# Fitting a minibinder to an IS200/IS605 transposase

The target is a bacterial transposase of the IS200/IS605 family. Its binding site spans a beta sheet, neighboring helices and the loops around them.

Target sequence: MGHSLANIYIHLIFSTKDRRPWLDDTFRPNLHAYMASVLNLKDCHLILINSIEDHVHILFRLSRTTSLADAVEDVKKSSSQWIKRQSPEHSKFAWQPGYGAFSVSESNMLAVKAYIQNQREHHRTKSFEEEFCAFLKKNHIDYDPKYLWS

Starting binder, 93 residues: GPYPFEGYGVDKGPKGNPFTIPSSLLKQLANTDATAKEAKEAYREMAKILKDNGDKVNLKSVLAVMSFIPYEEAMEFLKKHAKELLEVFKEFQ

Predicted starting complex, target first:
């Protein structure tokens, strides 16, 4: 006779494409509620969501019936479509490809919650790529354009 | 540091399989006091992970990985070690 207990807690992180400041304060509460509903349909129990202008952090208990990859894909794809519908300015919205996903032990939960709660906005106007490419140009560092797309 | 936990996945594009980049690598890429040798080693480890998962080793994939590091630390690391990054790009062509 067996006994099993599976409490798998995940800290999920993903960003807007090139860290563009696309996540407006005005719709973030509704965005978080939408993402929570997507996770709930996947039987992933939400603990905490926070976001800043270019990042989303989600702490949740992973479903025993849905893979992490499927849950992340559904959240990112559906929320991208939701964000595009919020205004004409968001019609070109995209998440950065990829995500961070970290396991969270029970003993580390308070530290991770604090980390998620203490995210701070940067009030930037340039993307990450734009700033780095401007630096290369200013310092006369030549590069082959294929490094951007190859 | 800024990442009190271990491991995560990064998709290799719309059709790719997710993979894990160790949190120790992210801590290395956030270390603005890294030497050129240490930075090049971290870039090689990142490039090998990307390539082994079928991703392109280019600026967009590197910036995607580094988007999980706080902006100031990631940008400072990239600026300080830009030449090392470009050398690694040539190695992984």
């Amino acid at each position: 006779m067996g006994h099993s207990l599976a409490n798998i807690y995940i800290h999920l992180i993903f960003s807007t494409k090139d860290r563009r400041p696309w996540l407006d304060d005005t719709f973030r509460p509704n965005l978080h509620a939408y993402m929570a509903s997507v996770l709930n349909l996947k039987d992933c129990h939400l603990i905490l969501i926070n976001s800043i202008e270019d990042h989303v952090h989600i702490l949740f208990r992973l479903s025993r019936t849905t893979s992490l990859a499927d849950a992340v894909e559904d959240v990112k794809k559906s929320s991208s479509q939701w964000i595009k519908r919020q205004s004409p300015e968001h019609s070109k919205f995209a998440w950065q490809p990829g995500y961070g996903a970290f396991s969270v032990s029970e003993s580390n939960m308070l530290a991770v919650k604090a980390y998620i709660q203490n995210q701070r906005e940067h009030h930037r106007t340039k993307s990450f790529e734009e700033e780095f490419c401007a630096f290369l140009k200013k310092n006369h560092i030549d590069y082959d354009p294929k490094y951007l797309w190859s | 540091g800024p990442y009190p936990f271990e491991g995560y996945g990064v998709d290799k594009g719309p059709k790719g399989n997710p993979f894990t980049i160790p949190s120790s690598l992210l801590k290395q890429l956030a270390n603005t006091d890294a030497t050129a040798k240490e930075a090049k080693e971290a870039y090689r480890e990142m490039a090998k992970i990307l390539k082994d998962n079928g991703d392109k080793v280019n600026l967009k994939s590197v910036l995607a990985v580094m988007s999980f590091i706080p902006y100031e630390e990631a940008m400072e690391f990239l600026k300080k070690h830009a030449k090392e990054l470009l050398e690694v790009f040539k190695e992984f062509q």

All structures and binding changes here are computed, and none is confirmed by measurement. Each step alters the binder and is compared with the reference, the best design so far, which changes only when a variant beats it.

## The helical face

Step 1. What would you predict for target engagement with phenylalanine in place of Lys60?

Result: Probably weaker engagement. Lys60 forms a salt bridge with the target's Glu129, and the variant has no reliable modelled placement. An uncharged ring may suit this acidic neighborhood poorly.

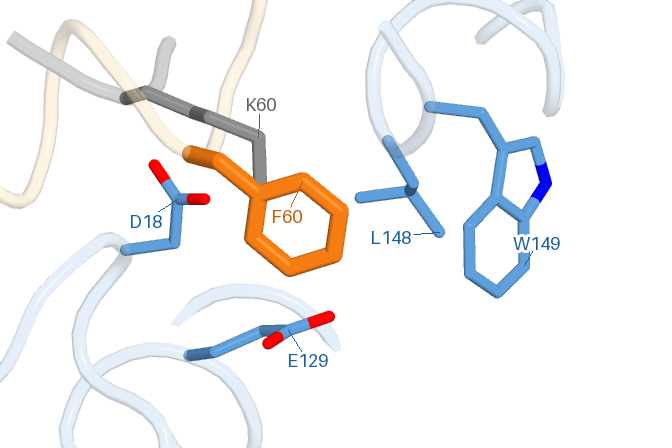
Phenylalanine (orange) in place of Lys60 (gray), with the target's Asp18, Glu129, Leu148 and Trp149 in blue. Here and below, any dashes link polar atoms that lie close in one sampled model; some don't hold up in repeat predictions, and the text doesn't count them.

Step 2. If your budget covers only improved binders, does glutamate in place of Ala64 qualify?

Result: It doesn't; predicted binding falls sharply. Ala64 just grazes the target's Gln96, and the variant's position is uncertain. There may be little room for a longer, charged side chain.

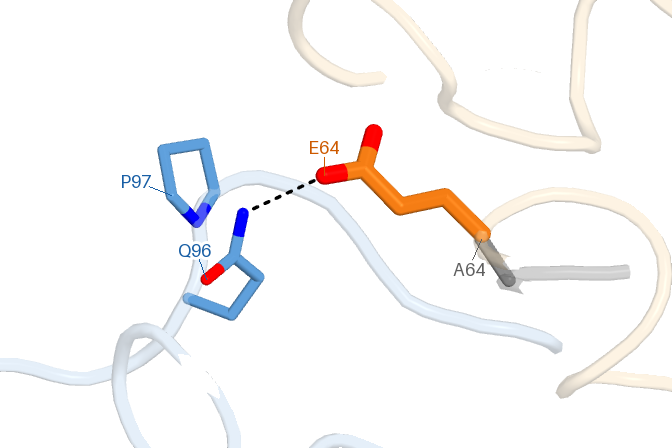
Glutamate in place of Ala64, with the target's Gln96 and Pro97.

Step 3. Does tyrosine in place of Lys79 leave binding unchanged?

Result: No, computed binding goes far down. Lys79 pairs with the target's Glu131 and rests against its Phe135. Tyrosine cannot supply the positive charge, which may be why no dependable complex emerges.

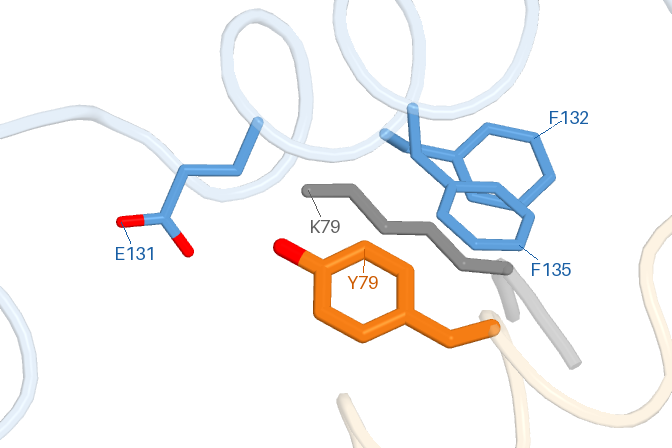
Tyrosine in place of Lys79, with the target's Glu131, Phe132 and Phe135.

## Loops and helices together

Step 4. What happens to engagement with proline in place of Phe5, isoleucine in place of Leu59, alanine in place of Tyr71 and glutamine in place of Glu72?

Result: Probably much weaker engagement, with no trustworthy placement. In the reference, Phe5 fills the target's His11, Ile13, Phe102 and Tyr115 patch, and Leu59 meets its Phe132 and Leu148. Tyr71 hydrogen-bonds to the target's Glu131, and Glu72 to its His122. Removing the aromatic rings could be costly, but no substitution is isolated.

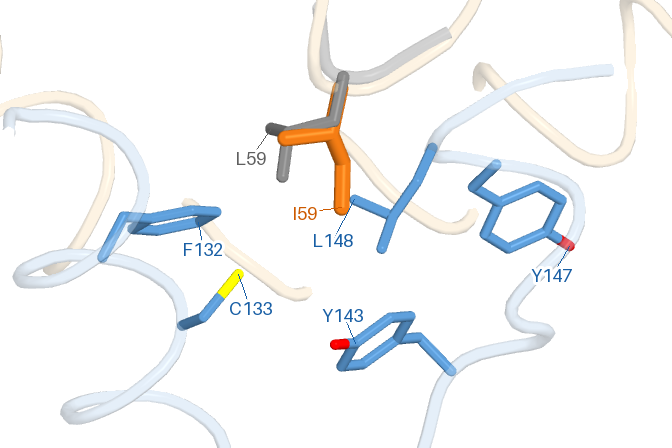
Isoleucine in place of Leu59, overlaid on the earlier pose, with the target's Phe132, Tyr147 and Leu148.

Step 5. Is a variant with methionine in place of Phe5, aspartate in place of Ser23, alanine in place of Lys56 and leucine in place of Pro70 worth the budget?

Result: It isn't; expected binding drops steeply, and the pose is unreliable. The Phe5 ring goes, as does the side chain of Lys56, which hydrogen-bonds to the target's Ser150 backbone. Ser23 and Pro70 have little target contact to lose. The blame cannot be divided.

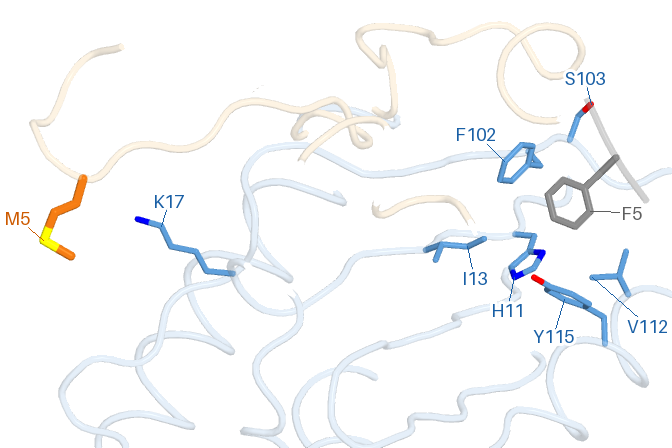
Methionine in place of Phe5, overlaid on the earlier pose, with the target's His11, Ile13, Phe102 and Tyr115.

## The strand and its neighboring loops

Step 6. Does binding stay the same with leucine in place of Asp11?

Result: No, predicted binding goes up, and this becomes the reference. Asp11 lies against the target's Gly98 and Tyr99, whereas leucine only brushes its Pro97 and Gly98. The binder's Val10 gains a backbone hydrogen bond with the target's Tyr99, and Tyr3 bonds to the target's His11, although Lys60 loses its salt bridge. Removing the charge may help the strands pair.

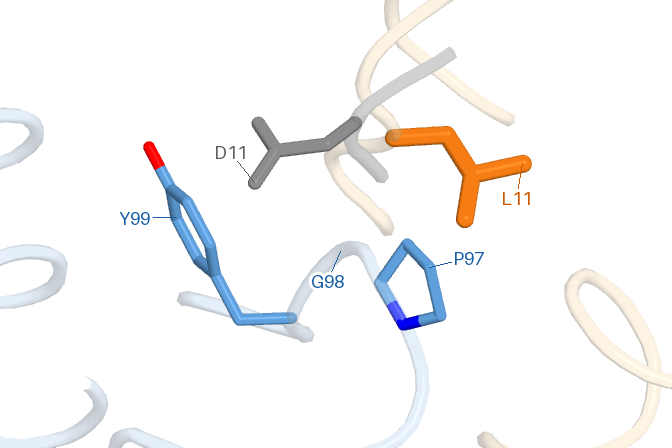
Leucine in place of Asp11, with the target's Pro97, Gly98 and Tyr99.

Step 7. What do you expect from threonine in place of Pro4 and tyrosine in place of Phe5?

Result: Probably far weaker engagement, with no well-defined complex. In this reference Pro4 has no stable contact, and Phe5 only skims the target's Phe102 and Tyr115, so the contacts do not explain the loss.

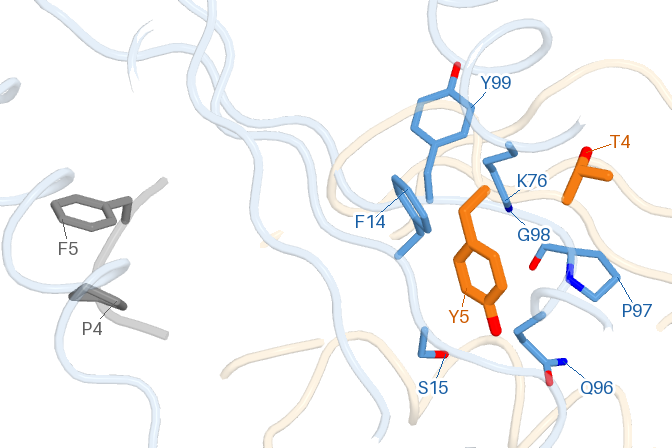
Threonine in place of Pro4 and tyrosine in place of Phe5, overlaid on the earlier pose, with the target's Phe14, Ser15 and Gln96 to Tyr99.

Step 8. Does leucine in place of Val10 qualify as an improvement?

Result: It doesn't; modelled binding is about flat. The backbone bond at this position moves from the target's Tyr99 to its Ala101, while the binder's Lys12 takes over at Tyr99. The strand seems to slide into an equally suitable pairing.

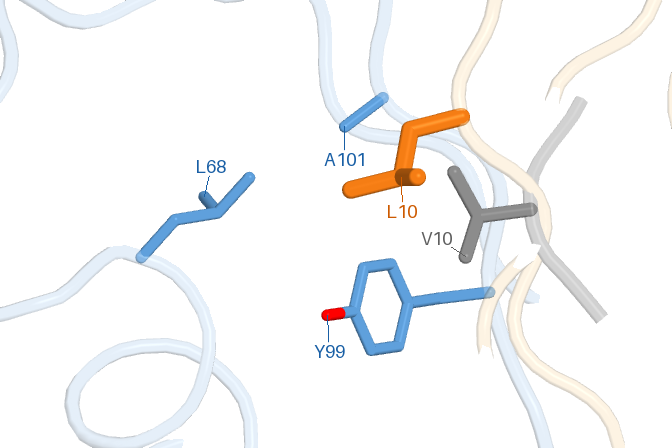
Leucine in place of Val10, with the target's Leu68, Tyr99 and Ala101.

Step 9. Do serine in place of Lys12 and threonine in place of Asn58 leave binding unchanged?

Result: Yes, about unchanged in the prediction. Lys12 hardly reaches the target's Gly98, while serine pairs with its Tyr99 backbone, replacing the bond from Val10. Threonine keeps Asn58's contact with the target's Tyr147 but loses the hydrogen bond to its Trp149 backbone. Gains and losses may cancel.

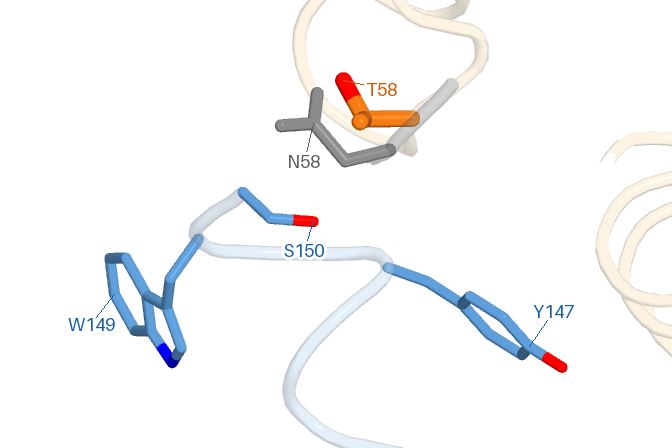
Threonine in place of Asn58, with the target's Tyr147, Trp149 and Ser150.

Step 10. How does engagement respond to lysine in place of Tyr3?

Result: It probably weakens. Tyr3 hydrogen-bonds to the target's His11 and nestles against its Tyr115; lysine gives up both and only grazes its Asn108. A charged side chain seems ill suited to this aromatic surface.

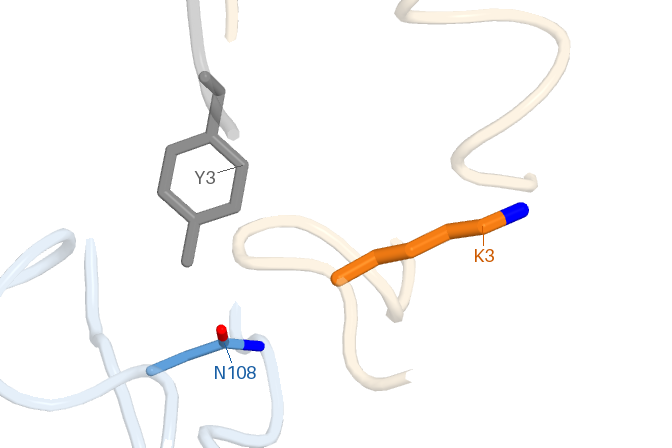
Lysine in place of Tyr3, with the old binder overlaid on the new pose and the target's Asn108.

## The target's sheet and the site's rim

Step 11. Would you spend the budget on aspartate in place of Lys56 with tyrosine in place of Phe68?

Result: The pair qualifies; predicted binding rises, making this the reference. Aspartate loses Lys56's contact with the target's Ser150. Tyrosine keeps Phe68's contacts with the target's Tyr99 and Gly100, reaches its Ile13 and hydrogen-bonds to its Tyr99 backbone. The added hydroxyl is a plausible cause, though it is not tested alone.

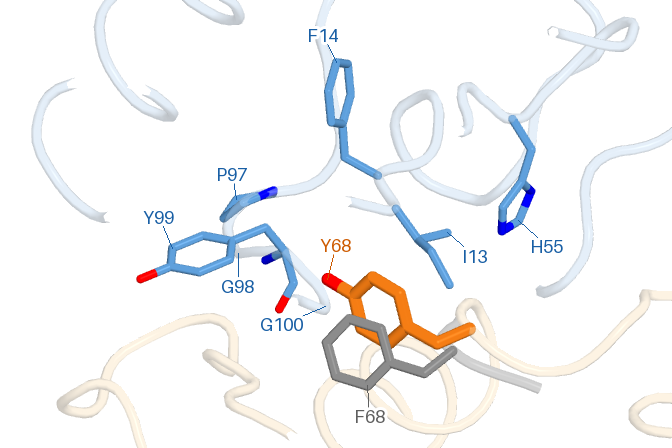
Tyrosine in place of Phe68, with the target's Ile13, Tyr99 and Gly100.

Step 12. Is binding unaffected by arginine in place of Lys12?

Result: No, computed binding goes down. Arginine keeps the backbone bond to the target's Tyr99 and adds contact with that residue, so the local contacts offer no explanation. Farther off, the binder's Ser67 and Glu72 lose hydrogen bonds to the target's Arg19 and His122.

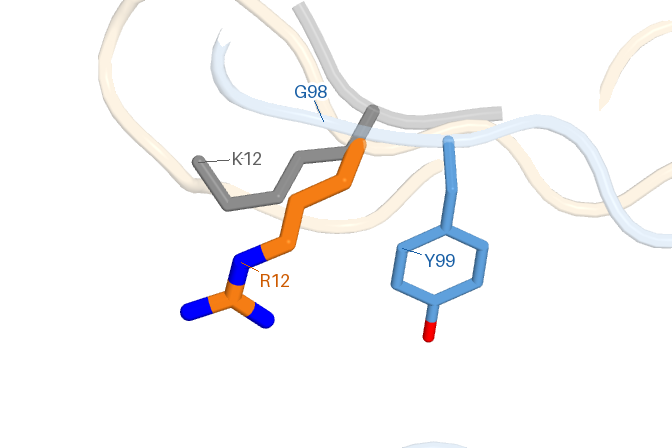
Arginine in place of Lys12, with the target's Gly98 and Tyr99.

Step 13. What would you predict for methionine in place of Glu6 and isoleucine in place of Leu86?

Result: Probably much weaker engagement. Glu6 rests on the target's Asn108 and Leu86 on its Tyr143, whereas both replacements make only glancing contacts. The binder's Pro4, Ser67 and Glu72 also lose hydrogen bonds. Either substitution could be responsible.

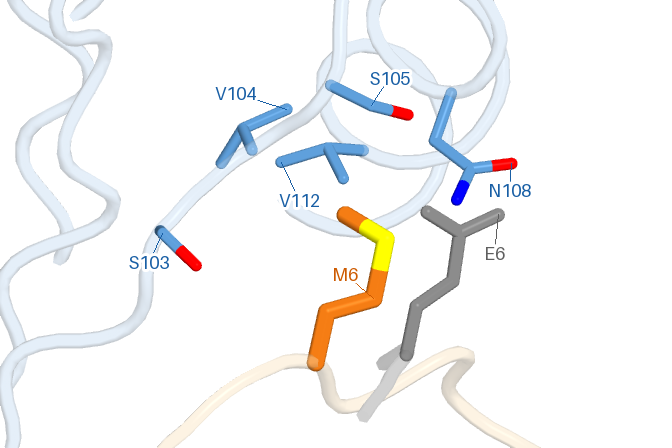
Methionine in place of Glu6, with the target's Ser103, Ser105 and Asn108.

Step 14. Does tryptophan in place of Leu26 make the cut?

Result: It doesn't; expected binding declines. Tryptophan keeps leucine's contact with the target's Phe102 and adds its Gly100, but the binder's Pro4 leaves the target's Asn108, Ala111 and Val112. The bulky ring may displace the N-terminal loop.

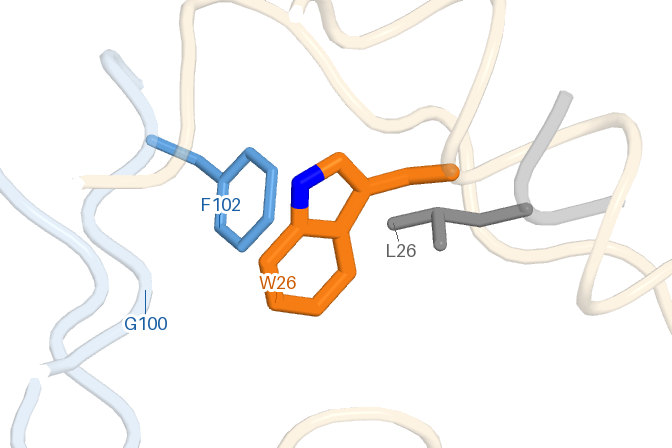
Tryptophan in place of Leu26, with the target's Gly100 and Phe102.

## Around the target's Phe128 and Tyr115

Step 15. Does glutamate in place of Met66 leave binding unchanged?

Result: No, predicted binding falls a long way. Met66 lies against the target's Phe128, and the variant cannot be placed with confidence. Burying a carboxylate beside that ring is likely unfavorable.

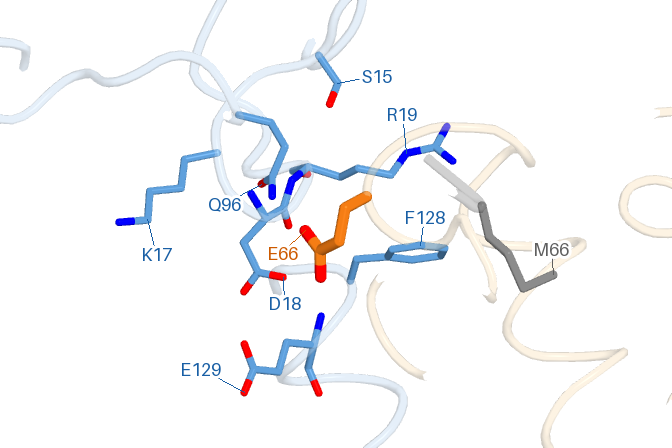
Glutamate in place of Met66, overlaid on the earlier pose, with the target's Asp18, Arg19, Phe128 and Glu129.

Step 16. What follows for engagement with leucine in place of Tyr3?

Result: Probably stronger engagement, and the variant becomes the reference. Both side chains touch the target's Tyr115. Together with the lysine result, this suggests that nonpolar contact matters here and a ring is optional. The contacts do not show why leucine beats tyrosine.

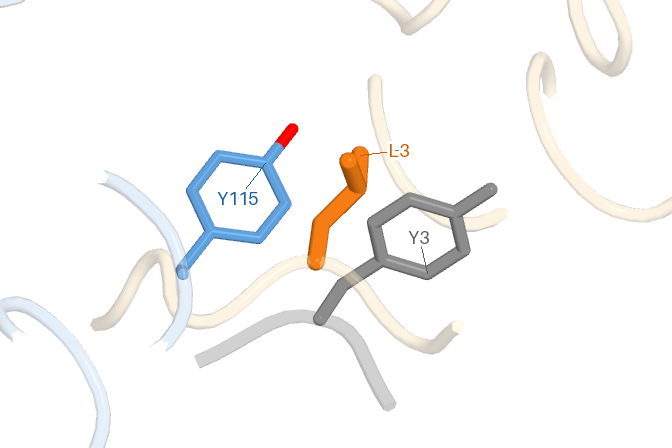
Leucine in place of Tyr3, with the target's Tyr115.

Step 17. Do alanine in place of Gly9, serine in place of Lys12, lysine in place of Asp56 and alanine in place of Leu63 qualify together?

Result: They do; modelled binding goes up, and all are kept. Lys56 regains its hydrogen bond to the target's Ser150, and Ala63, though smaller, still meets its Phe128 and Glu129. Ala9, like glycine, makes only light contact, and Ser12 gives up lysine's bond to the target's Tyr99. The binder's Glu6 and Tyr8 gain backbone bonds to the target's Ser103 and Ala101. No single substitution can claim the gain.

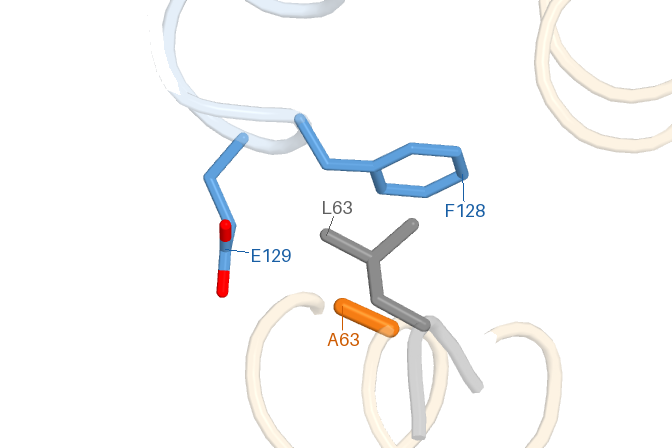
Alanine in place of Leu63, with the target's Phe128 and Glu129.

## The whole interface

The best design comes from step 17, with a confidently modelled interface and far better predicted binding than the start. It carries forward Leu3, Ala9, Leu11, Ser12, Ala63 and Tyr68, while position 56 is back to lysine.

Final sequence: GPLPFEGYAVLSGPKGNPFTIPSSLLKQLANTDATAKEAKEAYREMAKILKDNGDKVNLKSVAAVMSYIPYEEAMEFLKKHAKELLEVFKEFQ

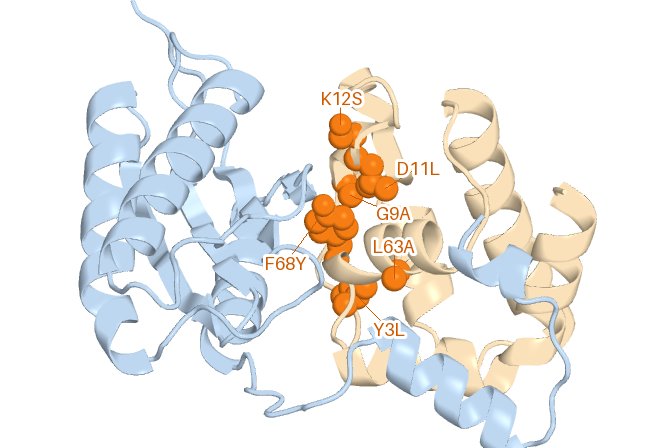
The final complex, with the target pale blue, the binder pale orange and side chains that differ from the start as orange spheres.

## What this target wants

The predictions favor nonpolar cover for the target's aromatic surfaces. The binder's Leu3, Pro4 and Phe5 meet the target's Tyr115, and Leu26 meets its Phe102. The binder's Leu59, Met66, Met75 and Leu78 cover the target's Phe128 and Phe132 patch.

They also favor backbone pairing from binder positions 6, 8 and 10 to the target's Ser103, Ala101 and Tyr99, with leucine preferred to aspartate at binder position 11. The best design adds polar anchors: Tyr68 bonds to the target's Tyr99 backbone, and Tyr71 and Lys79 to its Glu131.

On the binder, the predictions argue against glutamate at 64 or 66, lysine at 3, arginine at 12, tryptophan at 26, and aromatic rings in place of Lys60 or Lys79. Keeping Phe5 also looks prudent, since every variant replacing it fares far worse, though always alongside other substitutions.